# Reworking a Two-Helix Interface on a YheU Family Protein

The target is a YheU family protein, and the binder is a 68-residue minibinder whose contacts come from two helices.

Target sequence: MSGRFIEVPYRMLPADTLDALLEGFVTREGYDTTDEGEGMTAWVRELKRQLERGELLIAHDLQTESTEVMTLAQWRAFGRELADDEEEG

Starting binder sequence: SRRKYREVRRLILEKAAEFLEYAERKRRELERAGYSPAERKRISFRMFQEFMRQLVREIRRLLEELDQ

The two are predicted to dock like this:
């Protein structure tokens, strides 16, 4: 566990909460959700598949006190950064 | 650190399960009361924010106890 983030298991989130978090991520990443009628829904569905595959995770940032969607690559980058500062954990 | 990780993870899973049960009950109450999907989503997120504040406080308390 890093000192800045804690993982929130996505399976333990209420469906409406998970939808809200993923919709926020879609908006921040600039995905096109207009014109399709289901653009937001389709993107959220794909993100849920990425969560199931372990490509995304939900993390709570203790520094900003915000809950964010994070890619596995981002998560690993934070872990590597901390490892560089601490020899042996 | 391995012990701290396991204990924190256990606490998160336990509290999240309790919150999920509570949130599902609340969702049904709001749906029966006629709240729209958008309103229910906002309320659910607000409840989640409060849950996270409480969870973080409990995690910090646990870590202090484990440092003794």
């Amino acid at each position: 566990m890093s000192g800045r983030f804690i993982e929130v298991p996505y399976r333990m989130l209420p469906a409406d909460t998970l939808d809200a978090l993923l919709e926020g991520f879609v908006t921040r990443e600039g995905y096109d959700t207009t014109d399709e009628g289901e653009g937001m829904t389709a993107w959220v569905r794909e993100l849920k598949r990425q969560l199931e595959r372990g490509e995304l995770l939900i993390a709570h940032d203790l520094q900003t006190e915000s809950t964010e969607v994070m890619t596995l690559a981002q998560w690993r980058a934070f872990g590597r950064e901390l490892a560089d500062d601490e020899e042996e954990g | 650190s391995r012990r701290k990780y396991r204990e924190v993870r256990r606490l998160i899973l336990e509290k999240a399960a309790e919150f999920l049960e509570y949130a599902e009950r609340k969702r049904r109450e709001l749906e029966r009361a006629g709240y729209s999907p958008a309103e229910r989503k906002r309320i659910s997120f607000r409840m989640f924010q409060e849950f996270m504040r409480q969870l973080v406080r409990e995690i910090r308390r646990l870590l202090e106890e484990l440092d003794q």

The target's site is mixed in character. Met12, Leu13 and Pro14 form a largely hydrophobic patch. Beside it runs a helix that presents Asp16, Thr17, Ala20, Leu21 and Glu23. Val8, His60, Leu62 and Thr67 extend the surface further.

In the starting design, the binder's first helix placed Ala16 against the target's Met12, and Phe19, Leu20 and Ala23 against its Pro14. On the second helix, Lys41 formed a salt bridge with the target's Glu23, and Ser44 hydrogen-bonded to Thr17 while resting on Asp16. Phe45 covered Ala20 and Leu21, Phe48 lay against Leu13, Thr17 and Thr67, Met52 met Val8 and His60, and Val56 met Leu62.

The structures are computed models, and every effect on binding was likewise read from a model's assessment of the interface, not measured in an experiment. Each variant below was compared with the best design so far, called the template.

## S44Y

The S44Y variant was set against the template, the starting design, and its predicted binding to the target was found to be far inferior. Binder Ser44, on the second helix, had rested on the target's Asp16 and hydrogen-bonded to Thr17 through both its backbone and its side chain. With tyrosine there, the model could not settle on a reliable placement. Tyrosine also carries a hydroxyl, so its much larger size is the likelier problem. The template was unchanged.

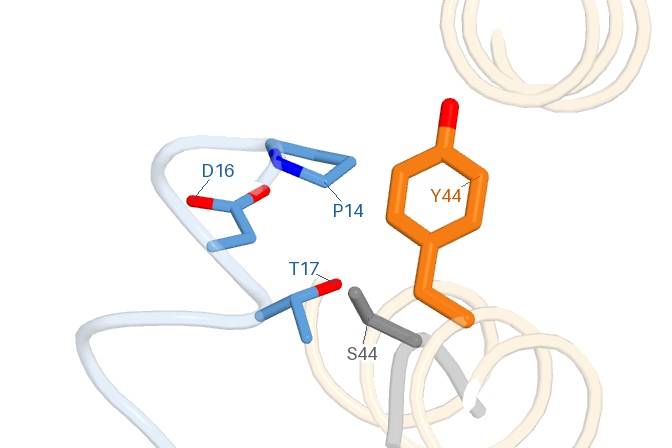
Close-up of S44Y with target residues Pro14, Asp16 and Thr17; the old side chain is gray, the new one orange and the target's residues blue. The close-ups each come from a single predicted structure, whose polar contacts are dashed; some don't hold up in repeat predictions, and the text doesn't count them.

## L63I

Against the template, the L63I variant tied on predicted affinity. Binder Leu63, late in the second helix, had no lasting contact with the target, whereas Ile63 rested on the target's Met1. The two side chains are equally hydrophobic and equal in size, which may be why so little changed. The template was kept.

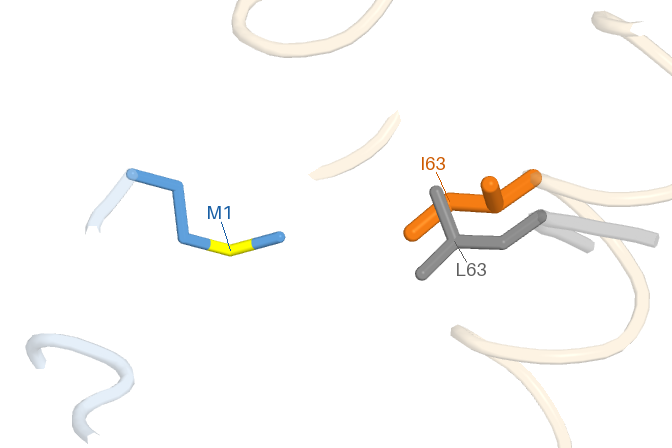
Close-up of L63I with target residue Met1.

## F48D

F48D likely disfavored complex formation, and by a large margin in the model. Binder Phe48, in the middle of the second helix, had covered the target's Leu13, Thr17 and Thr67. Asp48 left no dependable pose. A small, charged side chain probably cannot replace a broad aromatic one beside Leu13. The template stood.

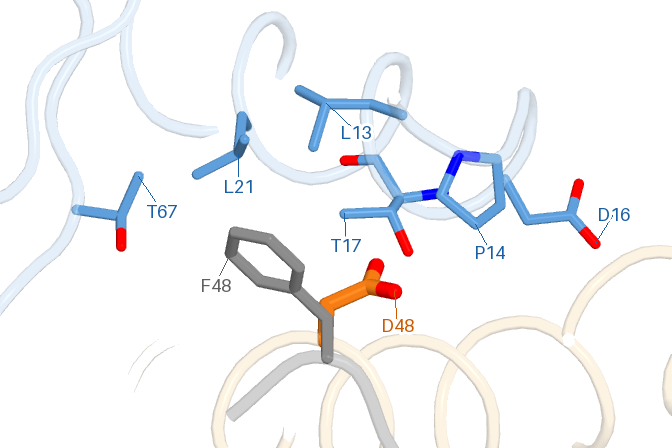
Close-up of F48D, laid onto the earlier design's pose, with target residues Leu13, Pro14, Asp16, Thr17, Leu21 and Thr67.

## E14A + K15R + F45L

The E14A + K15R + F45L variant was set against the template, and its predicted binding to the target was found to be superior. Binder residues 14 and 15, on the first helix, touched nothing on the target before or after. On the second helix, Leu45 kept the contacts Phe45 had made with the target's Ala20 and Leu21. Leucine evidently suits this hydrophobic spot, but the contacts do not explain the gain, and the three substitutions were not separated. This variant became the template.

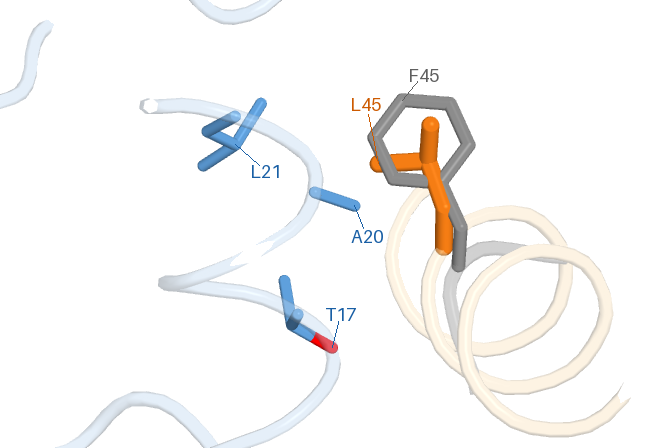
Close-up of F45L with target residues Thr17, Ala20 and Leu21.

## L20E + S44A + F48M

Against the new template, the L20E + S44A + F48M variant lost heavily on predicted affinity. Binder Leu20 had lain against the target's Leu13 and Pro14, Ser44 had bonded to Thr17, and Phe48 had covered Val8, Leu13, Thr17 and Thr67. None of these contacts could be placed reliably afterwards. Putting a charge at position 20, against a hydrophobic patch, is a plausible cause, but the substitutions cannot be told apart. The template remained.

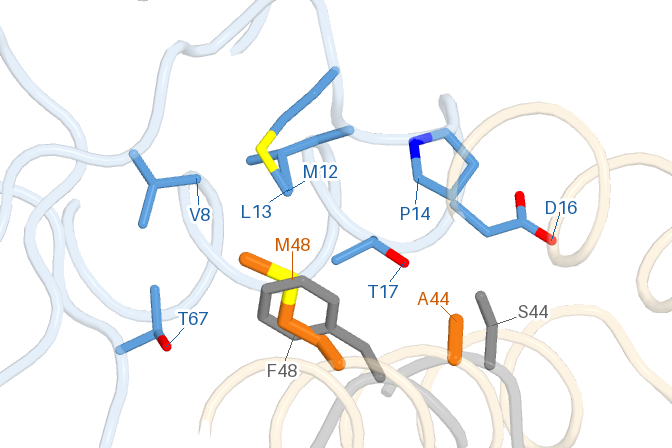
Close-up of S44A and F48M with target residues Val8, Met12, Leu13, Pro14, Asp16, Thr17 and Thr67.

## I12N + S44H + F48L

I12N + S44H + F48L likely disfavored complex formation, again strongly in the model. Binder Ile12, on the first helix, had only grazed the target's Ile6, while Ser44 and Phe48 held much firmer positions. With all three replaced, no trustworthy pose emerged. Histidine is bulkier than serine, and leucine lacks phenylalanine's aromatic ring; either change could have contributed. The template was retained.

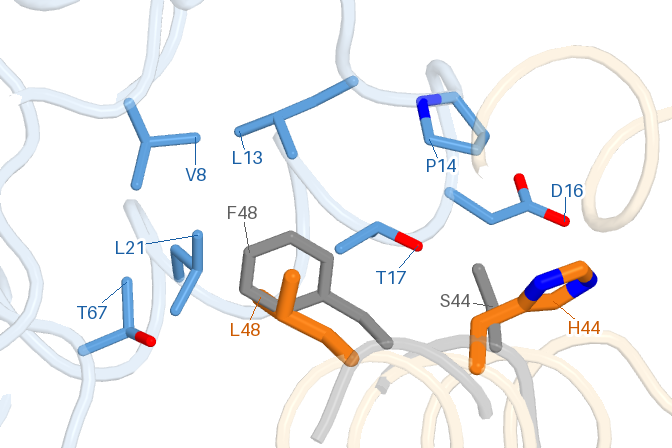
Close-up of S44H and F48L with target residues Val8, Leu13, Pro14, Asp16, Thr17, Leu21 and Thr67.

## K41I + S44P + F48L

The K41I + S44P + F48L variant was set against the template, and its predicted binding to the target was found to be far inferior. Binder Lys41, near the start of the second helix, had paired with the target's Glu23 and rested on Asp16. Isoleucine has no charge with which to keep that salt bridge, and proline is a poor fit within a helix. The model gave no dependable interface, and the blame cannot be divided among the three. The template carried on.

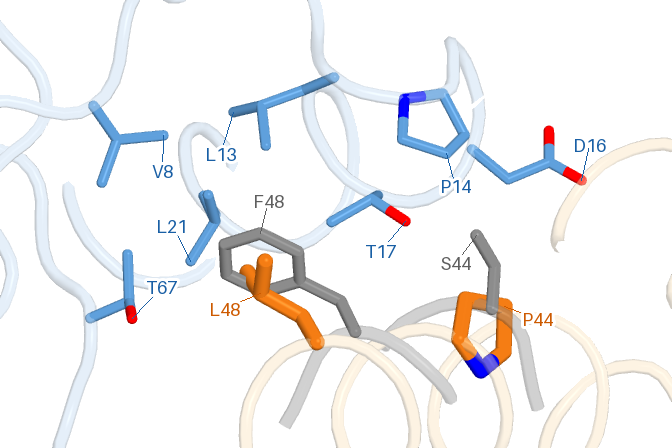
Close-up of S44P and F48L with target residues Val8, Leu13, Pro14, Asp16, Thr17, Leu21 and Thr67.

## S44R + L45A + L63Y

Against the template, the S44R + L45A + L63Y variant lost on predicted affinity by a wide margin. Arginine replaced the small Ser44 beside the target's Asp16 and Thr17, and alanine replaced the Leu45 that had covered Ala20 and Leu21. Leu63 had made only slight contact with Met1. The pose was no longer reliable. Arginine's opposite charge to Asp16 was evidently not enough to rescue the variant, perhaps because of its size. The template was not replaced.

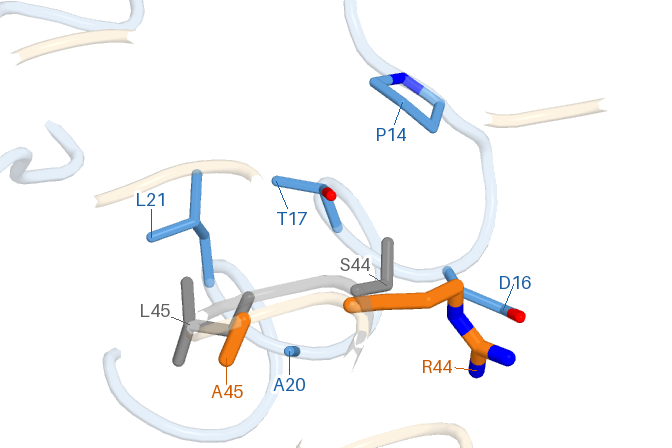
Close-up of S44R and L45A, laid onto the earlier design's pose, with target residues Pro14, Asp16, Thr17, Ala20 and Leu21.

## S44I

S44I likely disfavored complex formation, with a large predicted penalty. Here the new contacts could be seen: binder Ile44 rested on the target's Pro14, but the contact with Asp16 and every hydrogen bond to Thr17 were gone. Elsewhere, binder Val8 lost Met1 and Leu45 lost Leu21. Isoleucine's side chain cannot hydrogen-bond, so contact with Pro14 probably could not make up for what serine had supplied. The template was unaltered.

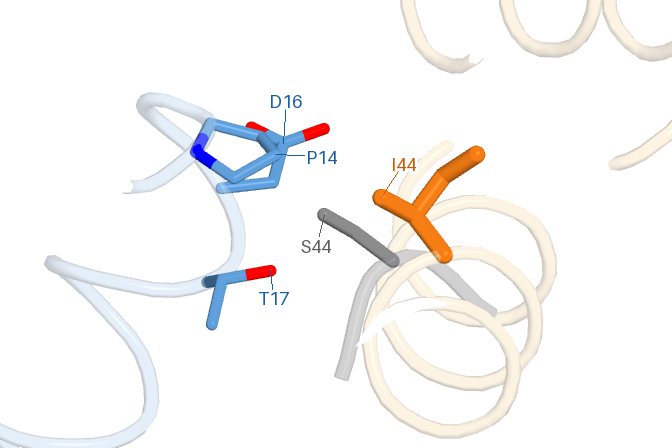
Close-up of S44I with target residues Pro14, Asp16 and Thr17.

## R27I + F48R + L63F

The R27I + F48R + L63F variant was set against the template, and its predicted binding to the target was found to be far inferior. Binder Arg27 had only brushed the target's Asp16, and Leu63 had done the same with Met1. Phe48 was the substantial contact, and a long, charged arginine is a doubtful substitute beside Val8 and Leu13. No reliable pose remained, though the result belongs to all three substitutions. The template was held.

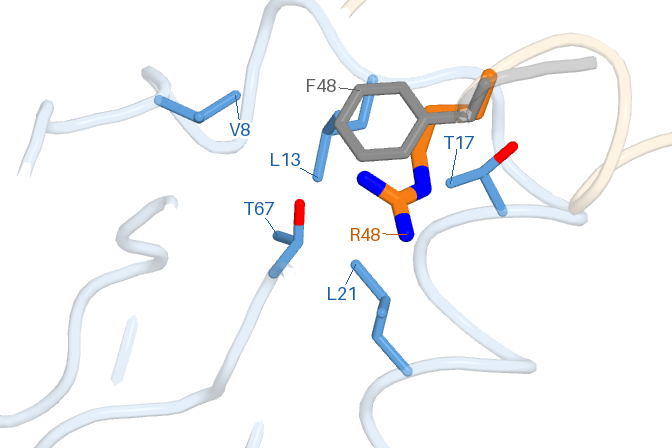
Close-up of F48R, laid onto the earlier design's pose, with target residues Val8, Leu13, Thr17, Leu21 and Thr67.

## Y5F + L20I + F48H

Against the template, the Y5F + L20I + F48H variant lost on predicted affinity, plainly but not drastically. Binder His48 still touched the target's Thr17 and Thr67 and gained a hydrogen bond to Thr67, but it gave up Val8 and Leu13. Ile20 kept Leu13 and Pro14 and added Met12. Phe5 lost Tyr5's contact with Met1, as did binder Val8. Histidine is more polar than phenylalanine, which may explain the loss of the hydrophobic contacts at position 48. The template stayed in place.

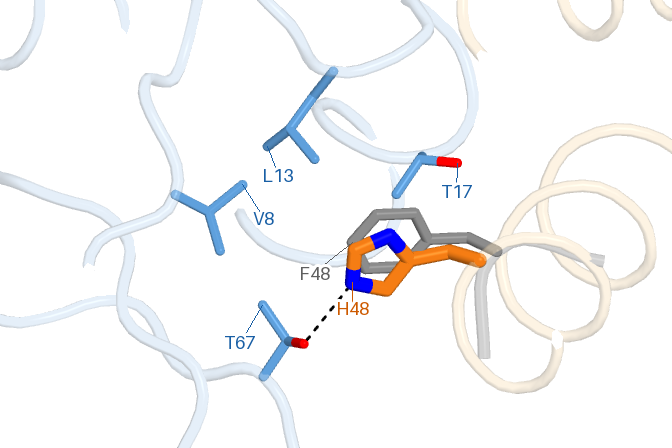
Close-up of F48H with target residues Val8, Leu13, Thr17 and Thr67.

## A23L

A23L likely disfavored complex formation, and the predicted loss was large. Binder residue 23, on the first helix, met the target's Pro14 both before and after, but binder Met52 lost its contact with Val8. The larger leucine may have crowded a close-fitting spot and disturbed the packing elsewhere. The template was preserved.

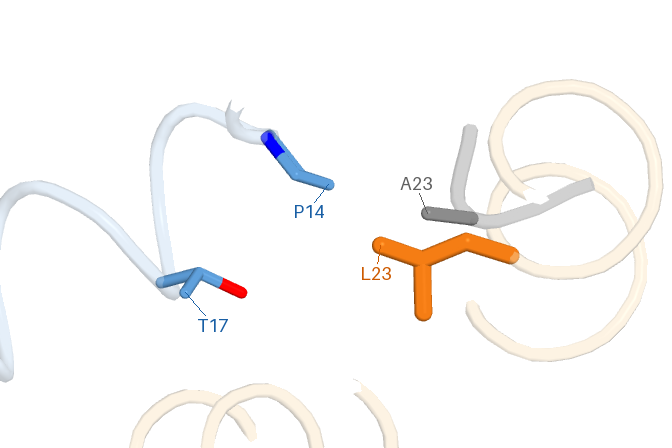
Close-up of A23L with target residues Pro14 and Thr17.

## L13I

The L13I variant was set against the template, and its predicted binding to the target was found to be indistinguishable. Binder residue 13, on the first helix, made only marginal contact with the target's Met12 in either form. Exchanging one hydrophobic side chain for another of equal size at the edge of the interface would be expected to matter little. The template was left as it was.

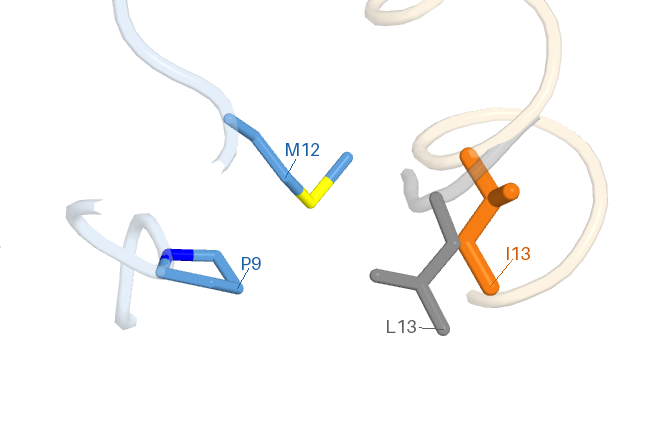
Close-up of L13I with target residues Pro9 and Met12.

## S44T

Against the template, the S44T variant lost on predicted affinity, and by a large margin. Threonine keeps serine's hydroxyl and adds one methyl group. Binder Thr44 still rested on the target's Asp16, yet its hydrogen bonds to Thr17 disappeared. Leu45 also lost Leu21, while Leu63 gained Met1. Even that small increase in bulk may have been too much for the bonded arrangement. The template persisted.

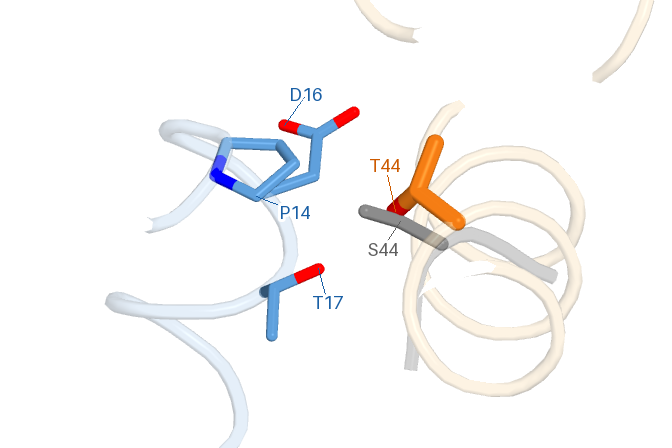
Close-up of S44T with target residues Pro14, Asp16 and Thr17.

## I12M

I12M likely favored complex formation, with a plain predicted gain. Binder Ile12 had scarcely reached the target's Ile6, whereas Met12 rested on both Ile6 and the target's own Met12. Binder Arg60 gained contact with Met1 as Val8 lost it. Methionine's longer, flexible, hydrophobic side chain probably reached more of this surface. This single substitution became part of the new template.

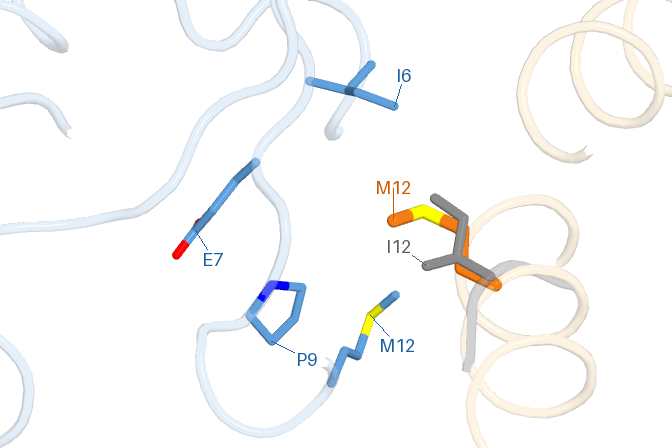
Close-up of I12M with target residues Ile6, Glu7, Pro9 and Met12.

## Y5R

The Y5R variant was set against the new template, and its predicted binding to the target was found to be indistinguishable. Binder Tyr5, near the start of the first helix, no longer had a lasting contact with the target. Arg5 came close to the target's Arg80, which has the same charge. Any repulsion was apparently too weak to change the result. The template was not updated.

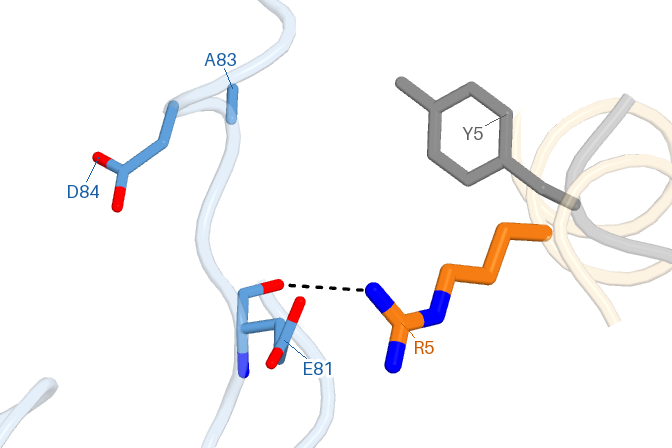
Close-up of Y5R with target residues Glu81, Ala83 and Asp84.

## S1K + M12R + L45N

Against the template, the S1K + M12R + L45N variant tied on predicted affinity. Binder Arg12 gave up Met12's contacts with the target's Ile6 and Met12, but its side chain hydrogen-bonded to the backbone of Glu7. Asn45 kept Ala20 and lost Leu21. Elsewhere, the side chains of binder Gln49 and Arg53 bonded to the backbones of Thr67 and Glu65. Residue 1 touched nothing. The new polar contacts may have offset the lost hydrophobic ones. The template remained the best design.

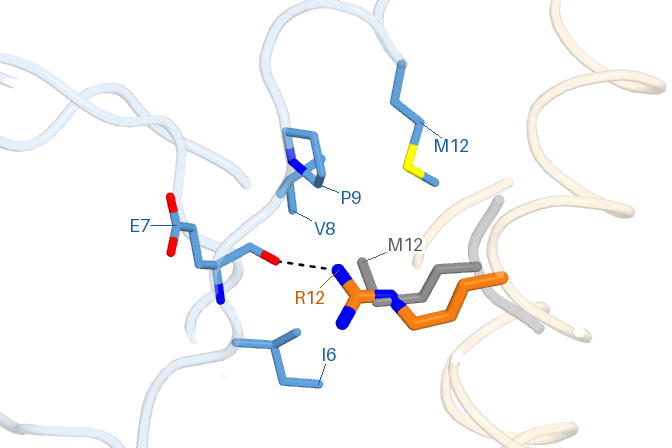
Close-up of M12R with target residues Ile6, Glu7, Val8, Pro9 and Met12.

## The Final Design

The overall best was therefore the I12M variant, which also carried E14A, K15R and F45L. Its binding was predicted to be far better than the starting design's, with a confidently modelled interface.

Final binder sequence: SRRKYREVRRLMLARAAEFLEYAERKRRELERAGYSPAERKRISLRMFQEFMRQLVREIRRLLEELDQ

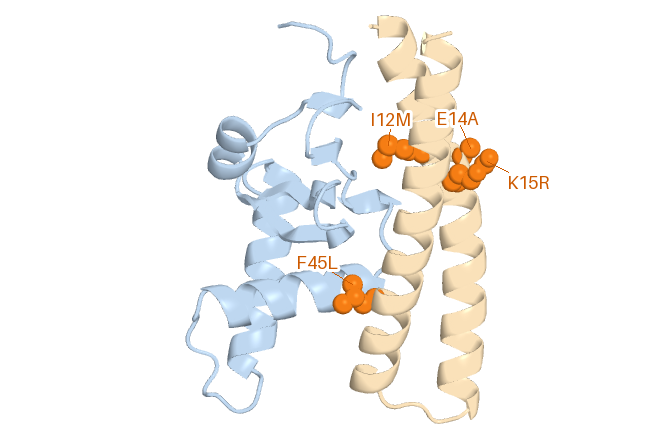
The whole final complex, with the target in pale blue, the binder in pale orange and the side chains that differ from the start as orange spheres.

## What This Target Wants from a Binder

The predictions favor a small serine at position 44, resting on the target's Asp16 and hydrogen-bonded to Thr17. Tyrosine, isoleucine and threonine each cost heavily on their own. Alanine, histidine, proline and arginine appeared only in combinations that also failed.

They also favor a broad aromatic side chain at position 48, against Leu13, Thr17 and Thr67. Aspartate alone was strongly unfavorable. Methionine, leucine, arginine and histidine all came in losing combinations, so their individual costs are uncertain.

On the first helix, position 12 favors a long, hydrophobic methionine that reaches Ile6 and Met12, although arginine was tolerated in one combination. Position 23 favors a small alanine against Pro14. Position 20 seems to call for a hydrophobic residue, with charge best avoided, but it was never tested alone.

At position 45, leucine suits Ala20 and Leu21, and asparagine was tolerated in company. Lys41 is worth keeping for its salt bridge with Glu23, though its replacement was never isolated. Positions 5, 13 and 63 tolerated the single substitutions tried there, so they offer room for change but little evident gain.